Side-chain changes in an antibody Fv against TnpV

The binder covers a mostly helical surface of the TnpV protein from Eubacteriales, where aromatic and aliphatic side chains lie beside charged ones. All structures and effects reported here come from computational prediction, not measurement.

Target sequence: MRLSYGYRPLRRDYLREYKPGLWMVLVNSGKLADHLKGIERMAEQRVDTLLPQLMKAAGVTEELKARDQMAWVGLVNYCWARADEIILADLVYA

Starting Fv: VH: QVQLVQSGPEVKKPGASVKVSCKASGYFPGIGTLSWVRQAPGQGLEWLGWIHMNRGIKNYAQKFQGRVTMTTDTSTSTASMELRSLRSDDTAVYYCARRKYVNLDPNPWDDVDFLDPWGQGTLVTVSS VL: DIQMTQSPVSLSASVGDRVTITCRASQSGKYRVNWYQQKPGRAPKLLIYYDSKLHTGGPSRFSGRGSETEFSLTISSLQPEDFATYYCQQYEKYLSTFGQGTKLEIK

Modelled complex:
Amino acid sequence: MRLSYGYRPLRRDYLREYKPGLWMVLVNSGKLADHLKGIERMAEQRVDTLLPQLMKAAGVTEELKARDQMAWVGLVNYCWARADEIILADLVYA
Amino acid sequence: QVQLVQSGPEVKKPGASVKVSCKASGYFPGIGTLSWVRQAPGQGLEWLGWIHMNRGIKNYAQKFQGRVTMTTDTSTSTASMELRSLRSDDTAVYYCARRKYVNLDPNPWDDVDFLDPWGQGTLVTVSS
Amino acid sequence: DIQMTQSPVSLSASVGDRVTITCRASQSGKYRVNWYQQKPGRAPKLLIYYDSKLHTGGPSRFSGRGSETEFSLTISSLQPEDFATYYCQQYEKYLSTFGQGTKLEIK
């Protein structure tokens, strides 16, 4: 299981393959590392904000966990998948 | 444009396992979650579950719990579905399809998702 | 487990006819439904999502209606290319269920 990390290499690979103009600018100016660190920080902060909101909206509660643990696990998995897809689309693969 | 290309047809005996693969091509970013759906000859569509490509998070339909395993390989943008202990009634075309979310601003919490695109399908035949 | 029951299971109609196919959830609740069209030998194709929204590029003769547990797909003036099998799909957040399908044949 991967938690709220791993965004830096995803951003790096994306820029290199799909945004070669920006990649060359960042490499030639020596700012690539700072850029990747900045994206990673923003992505992690966004997950920390978004995930609790998704879980609340989906009805992920301690009562549900006690009543139906399999449904609770399914909803938690769904919320993580949804949060990651939003962050990748809006920020990491922007 | 996302394209999903599946592995070729399989012929298996009862009791064996089969692994069907689904490769996303032509577009690396934006592949999030893949669903697996099957269709027996002359029958309807049956959902098997979904897997998140980047994290490997997954949910299976209850009917297939214990018999199905879904995996991903992000380096090749490939998802795989393995079905074990095959029976003749597992004969079907197996599809992968991307689960696409649509954000309904201002309320992104409402579910708006559907399957688009679909792979071409993989025929799995289970016979004695 | 939620079952989605489509009605009718098959029907015959003529070009130009108005056709309505229904999809009903087996339990009370507030569901969302997508509709797919499938022609023989092909993968299903998304037609309608979120109960009533026509997928981009889809023909305007297709419309979806419904709420909670009852949903329908209507074709206002049937065309030759519309003869196919139609599936409804409900999505809960982590689970999904298809209806059994409705085969639409030319009369």

Binder residues are prefixed H: (heavy) or L: (light), and target residues have no prefix. Numbering is sequential along each chain. Each mutant is made from, and compared with, the best design so far.

H:Pro108→Ile, in CDR-H3, raises predicted binding and is carried forward. Proline's backbone hydrogen bond to Arg82 disappears, and isoleucine only grazes Gln53 and Ala57. These contacts do not explain the gain, but removing proline may let the loop resettle: neighbouring H:Trp109 leaves Ala57 and now lies against Leu50, Gln53, Leu54 and Ile86.

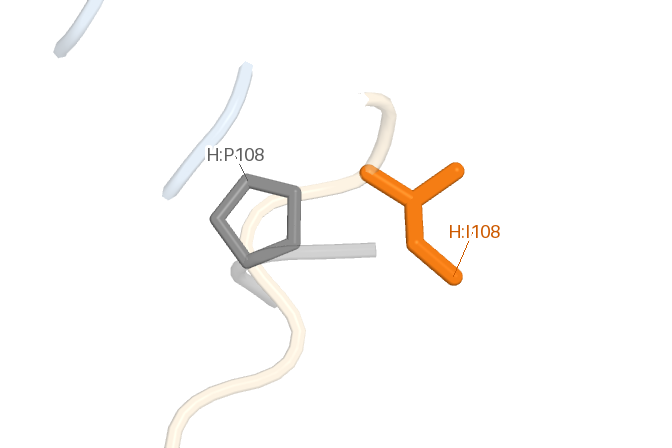
H:Pro108→Ile with the old binder laid onto the new pose, old side chain gray and new orange; target residues, blue in close-ups, are too distant to be drawn. Only one of the repeated predictions is pictured each time, with dashes for its possible hydrogen bonds; the text goes by what most predictions agree on, which may be fewer bonds.

The mutant with H:His52→Phe and H:Trp109→Ser is predicted to bind less well. Phenylalanine, in CDR-H2, keeps histidine's neighbours but cannot hydrogen-bond to the Ala81 backbone. Serine gives up tryptophan's hydrophobic contacts and its hydrogen bond to Gln53. Either loss could be responsible.

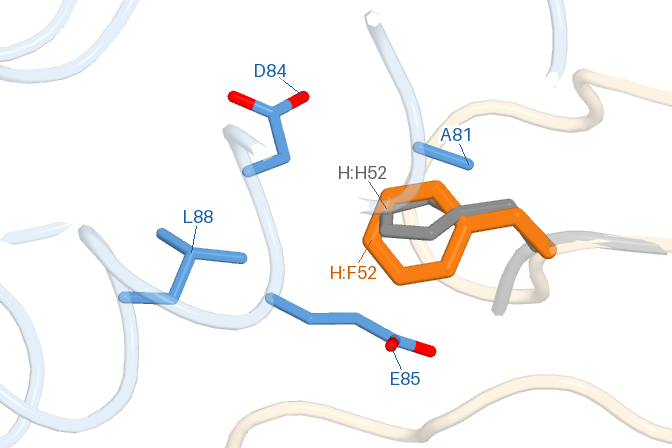
H:His52→Phe with target Ala81, Asp84, Glu85 and Leu88.

For H:Tyr101→Phe with H:Asp111→Met, both in CDR-H3, predicted affinity falls. The ring at H:101 shifts from Tyr78 toward Ile86. Methionine reaches Leu54, Ala58, Tyr78 and Arg82 but forfeits aspartate's salt bridge to Arg82, so broader contact brings no net benefit here.

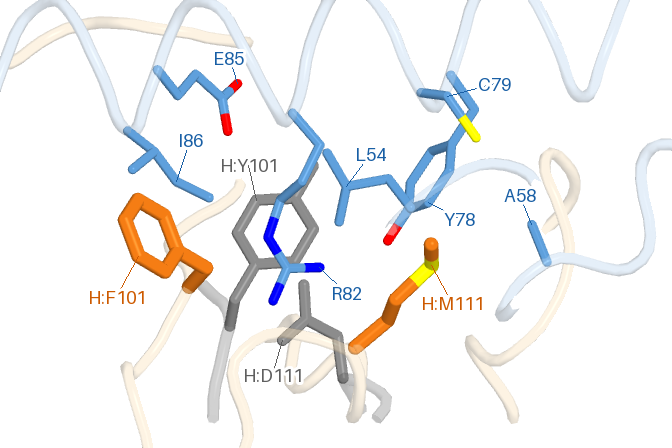
H:Tyr101→Phe and H:Asp111→Met with target residues including Leu54, Tyr78, Arg82 and Ile86.

With H:Pro29→Trp, H:Arg99→Met and L:Tyr94→Arg, the modelled complex weakens. The heavy-chain positions lose their contacts with Tyr93 and Tyr78, respectively. The light-chain arginine leaves tyrosine's site on Ala71, Gly74 and Leu75 and pairs with Glu85, but also approaches the like charge of Arg82. The three effects cannot be separated.

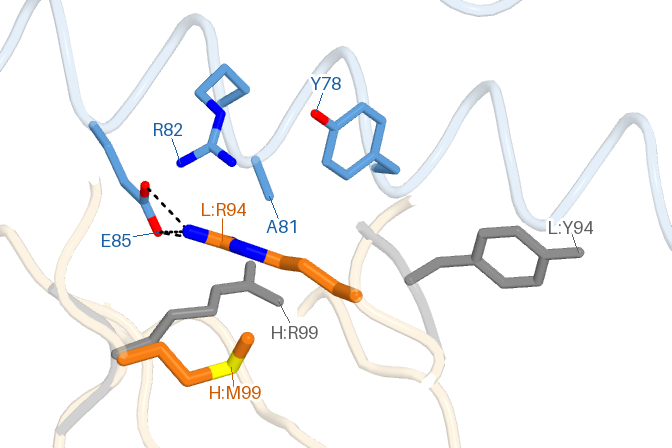
L:Tyr94→Arg and H:Arg99→Met, old binder laid onto the new pose, with target Tyr78, Ala81, Arg82 and Glu85.

Applying H:Trp109→Glu, L:Arg32→Gly and L:Lys93→Gly yields a looser predicted binder. Glutamate makes no lasting contact on tryptophan's largely hydrophobic patch, and glycine cannot replace lysine's packing against Ala58, Leu75 and Tyr78. L:32 has no stable target contact in either form.

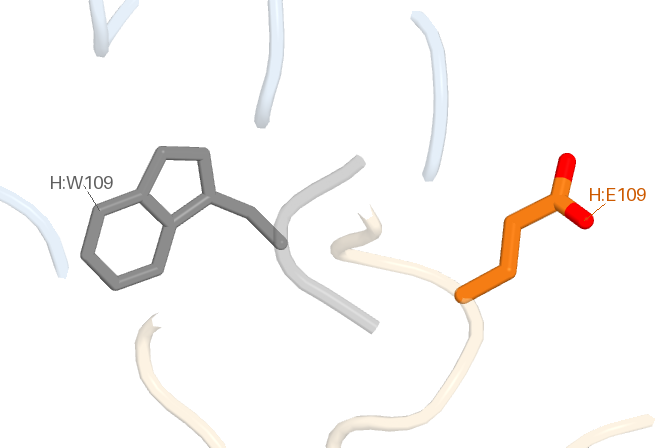
H:Trp109→Glu, old binder laid onto the new pose, with no target residue close enough to be drawn.

Under H:Phe28→His, in CDR-H1, predicted binding is preserved, and the change is not kept. Phenylalanine rests against Tyr14, Tyr18 and Tyr93, whereas histidine only brushes Tyr18. This aromatic packing apparently contributes little.

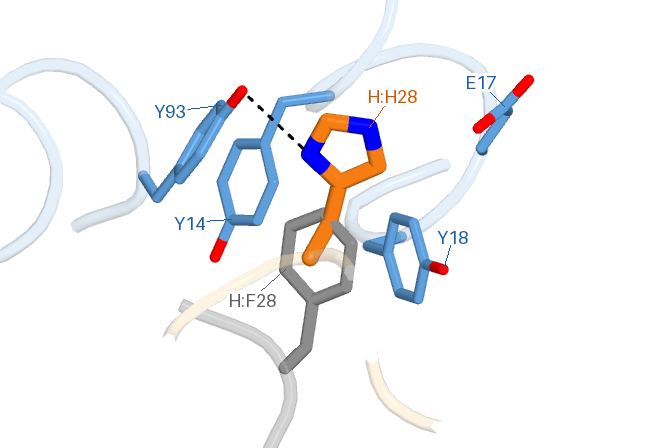
H:Phe28→His with target Tyr14, Glu17, Tyr18 and Tyr93.

Together, H:Thr33→Ser, H:His52→Asn and H:Asp111→Leu raise predicted binding, and all are carried forward. Serine retains threonine's hydrogen bonds to Glu85, and asparagine trades histidine's bond to the Ala81 backbone for one to Glu85. Leucine lies against Arg82 in place of the salt bridge, while H:Arg99, though close to Arg82, gains a salt bridge to Glu85. The richer polar network around Glu85 may explain the gain.

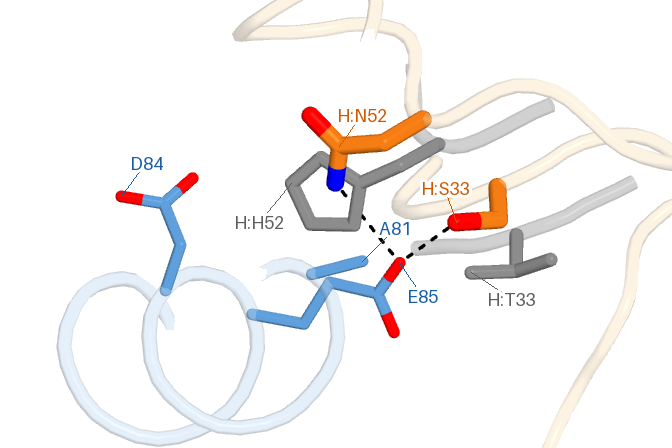
H:His52→Asn and H:Thr33→Ser with target Ala81, Asp84 and Glu85.

The H:Tyr101→Phe mutant is expected to bind about equally well and is set aside. Both rings contact Arg82 and Ile86, so the hydroxyl seems dispensable. This points to methionine as the liability in the earlier pair, although the background differs.

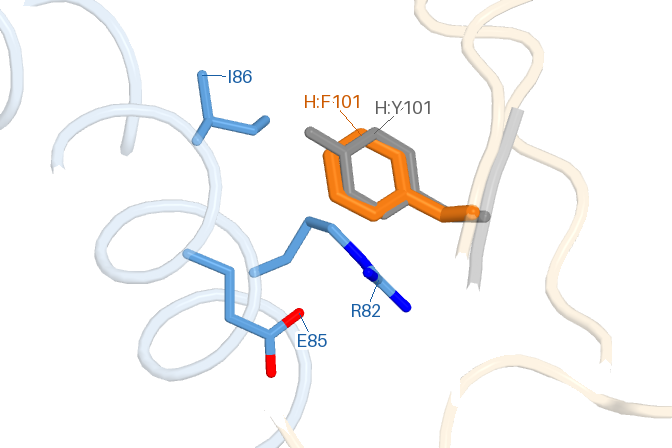
H:Tyr101→Phe with target Arg82, Glu85 and Ile86.

For H:Phe28→Thr with H:Arg55→Thr, predicted affinity rises, and both changes are kept. H:Thr28 makes only marginal contact with Tyr18, against which H:Tyr27 now settles. H:Thr55 touches Tyr5 and Asp84 without arginine's bond to the Tyr5 backbone or salt bridge to Asp84. Meanwhile H:Asn52 bonds to the Ala81 backbone and H:Asn54 packs against Asp84, suggesting that CDR-H2 seats more closely.

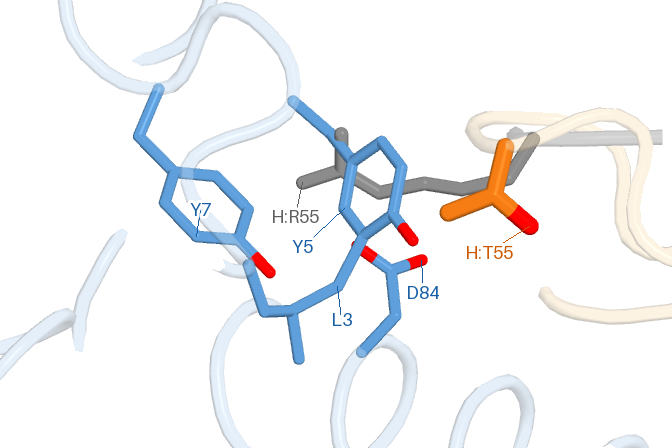
H:Arg55→Thr with target Leu3, Tyr5, Tyr7 and Asp84.

With H:Thr55→Trp, the modelled complex stays about as strong, and threonine is retained. Tryptophan adds contacts with Tyr7 and Trp80 and a hydrogen bond to the Tyr5 backbone. H:Ser33 and H:Asn52 each lose a hydrogen bond, however, which may offset the added packing.

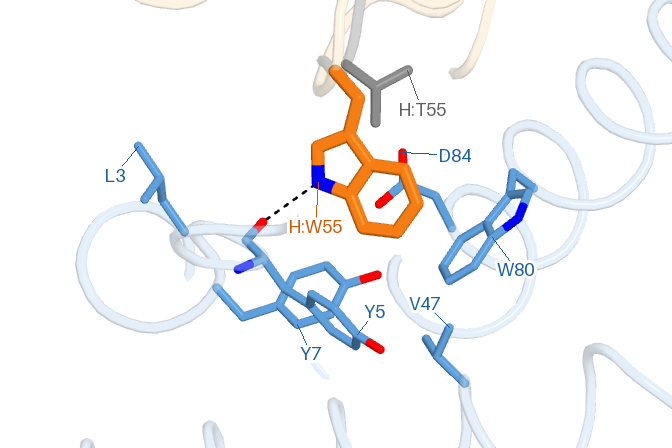
H:Thr55→Trp with target residues including Tyr5, Tyr7, Trp80 and Asp84.

H:Asn54→Trp yields a looser predicted binder. Asparagine hydrogen-bonds to Asp84 and fits against it and Leu88, while tryptophan scarcely reaches either. A compact polar side chain appears to suit this site better.

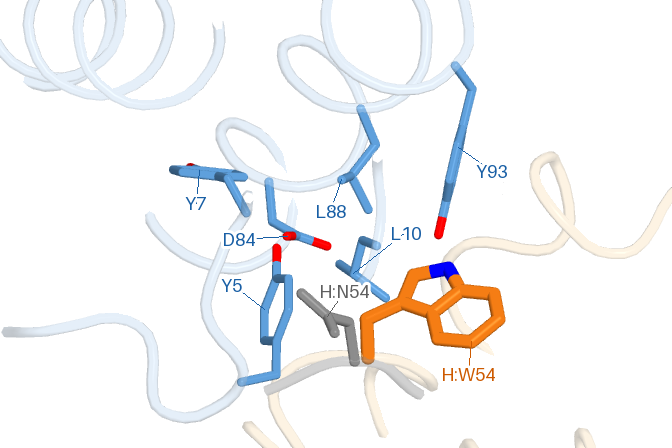
H:Asn54→Trp with target residues including Asp84 and Leu88.

Under the reversion H:Ser33→Thr, predicted binding is preserved, and serine stays. Both residues bond to Glu85 through backbone and side chain, although H:Asn52 loses its bond to Ala81. The earlier three-change gain therefore probably arises at H:52, H:111 or both.

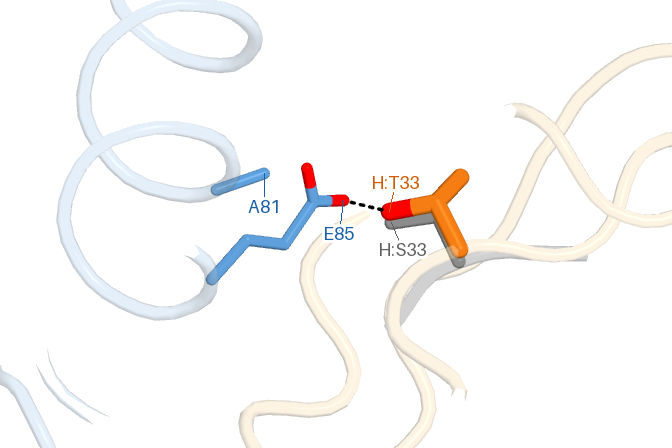
H:Ser33→Thr with target Ala81 and Glu85.

H:Trp109→Asn lowers predicted binding. The contacts with Leu50, Gln53, Leu54 and Ile86 vanish, and new packing by H:Ile108 against Gln53 and Leu54 does not compensate. This single change isolates the tryptophan's value, consistent with the serine and glutamate mutants.

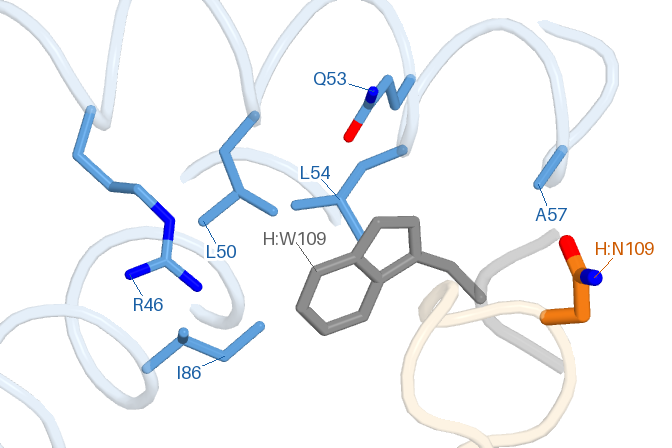
H:Trp109→Asn with target residues including Leu50, Gln53, Leu54 and Ile86.

The mutant with H:Ser33→Trp and H:Tyr101→Lys is predicted to bind far less well. Tryptophan meets Tyr78 and Ala81 but loses serine's hydrogen bonds to Glu85, and lysine moves off Arg82 to touch Glu85 without a salt bridge. H:Asn54 also loses Asp84, so bulk at H:33 may displace CDR-H2, though neither change is tested alone.

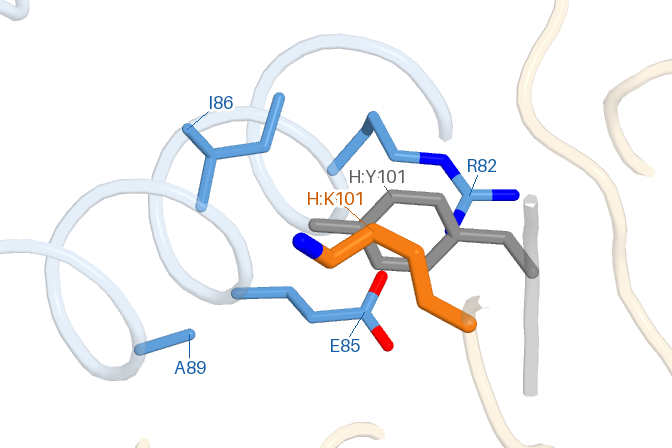
H:Tyr101→Lys with target Arg82, Glu85, Ile86 and Ala89.

For H:Lys58→Gln with H:Tyr101→Asn, predicted affinity falls. Glutamine keeps the backbone hydrogen bond to Asn77, and asparagine still touches Arg82, but H:Asp113 loses its salt bridge to Arg82. Since phenylalanine is tolerated at H:101, loss of the ring is a plausible but unproven cause.

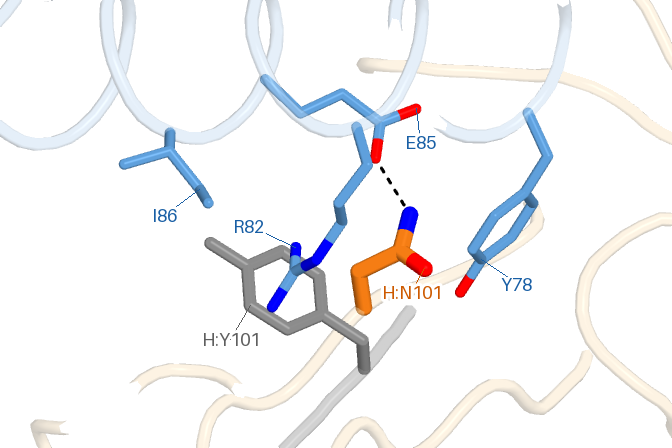
H:Tyr101→Asn with target Tyr78, Arg82, Glu85 and Ile86.

With H:Tyr27→Arg and L:Lys93→Tyr, the modelled complex holds about as well as before, and neither change is kept. Arginine largely lets go of Tyr18, which gains a hydrogen bond from the H:Thr28 backbone. The new tyrosine covers Ala58, Leu75 and Tyr78 as lysine does and bonds to the Ala57 backbone. The effects may be minor or may cancel.

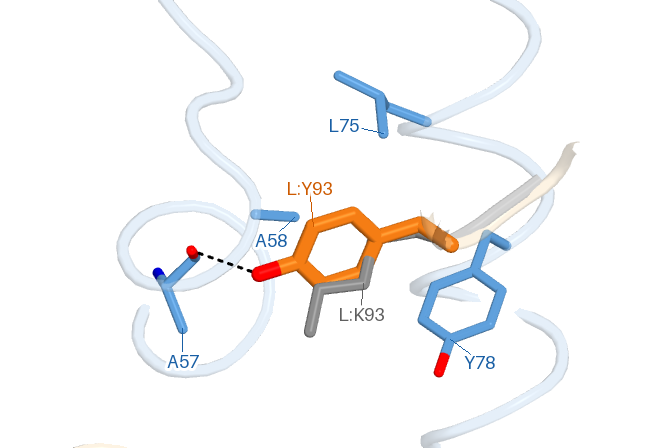
L:Lys93→Tyr with target Ala57, Ala58, Leu75 and Tyr78.

The best design overall carries H:Phe28→Thr, H:Thr33→Ser, H:His52→Asn, H:Arg55→Thr, H:Pro108→Ile and H:Asp111→Leu. It is predicted to bind far better than the starting Fv, with a confidently modelled interface.

Its sequence: VH: QVQLVQSGPEVKKPGASVKVSCKASGYTPGIGSLSWVRQAPGQGLEWLGWINMNTGIKNYAQKFQGRVTMTTDTSTSTASMELRSLRSDDTAVYYCARRKYVNLDPNIWDLVDFLDPWGQGTLVTVSS VL: DIQMTQSPVSLSASVGDRVTITCRASQSGKYRVNWYQQKPGRAPKLLIYYDSKLHTGGPSRFSGRGSETEFSLTISSLQPEDFATYYCQQYEKYLSTFGQGTKLEIK

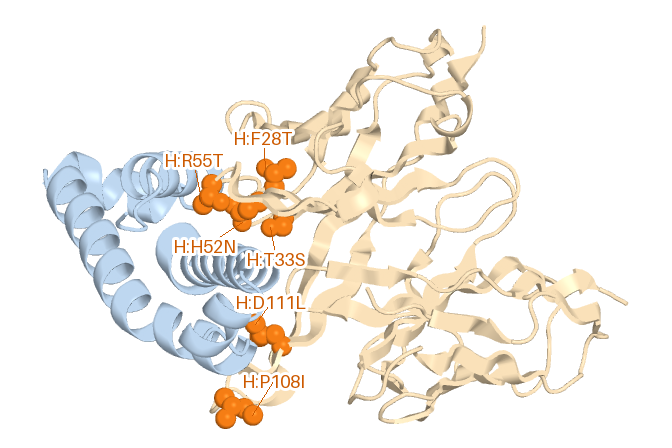
The whole final complex, target pale blue and binder pale orange, with side chains that differ from the start as orange spheres.

The predictions favor tryptophan at H:109 over the Leu50, Leu54 and Ile86 patch, and compact polar residues facing the acidic pair: serine or threonine at H:33 and asparagine at H:52 for Glu85, and asparagine at H:54 for Asp84. Isoleucine is preferred to proline at H:108. Less directly, they favor an aromatic ring at H:101 and leucine at H:111 against Arg82, H:Arg99 paired with Glu85, and side chains at L:93 and L:94 large enough to cover Leu75. H:Trp50 and H:Asn59 near Asn77, and H:Asp113 at Arg82, also line the interface but are untested. H:28 and H:55 tolerate varied side chains. The predictions disfavor smaller polar residues at H:109, tryptophan at H:54 and probably H:33, and added bulk that costs hydrogen bonds to Asp84 or Glu85.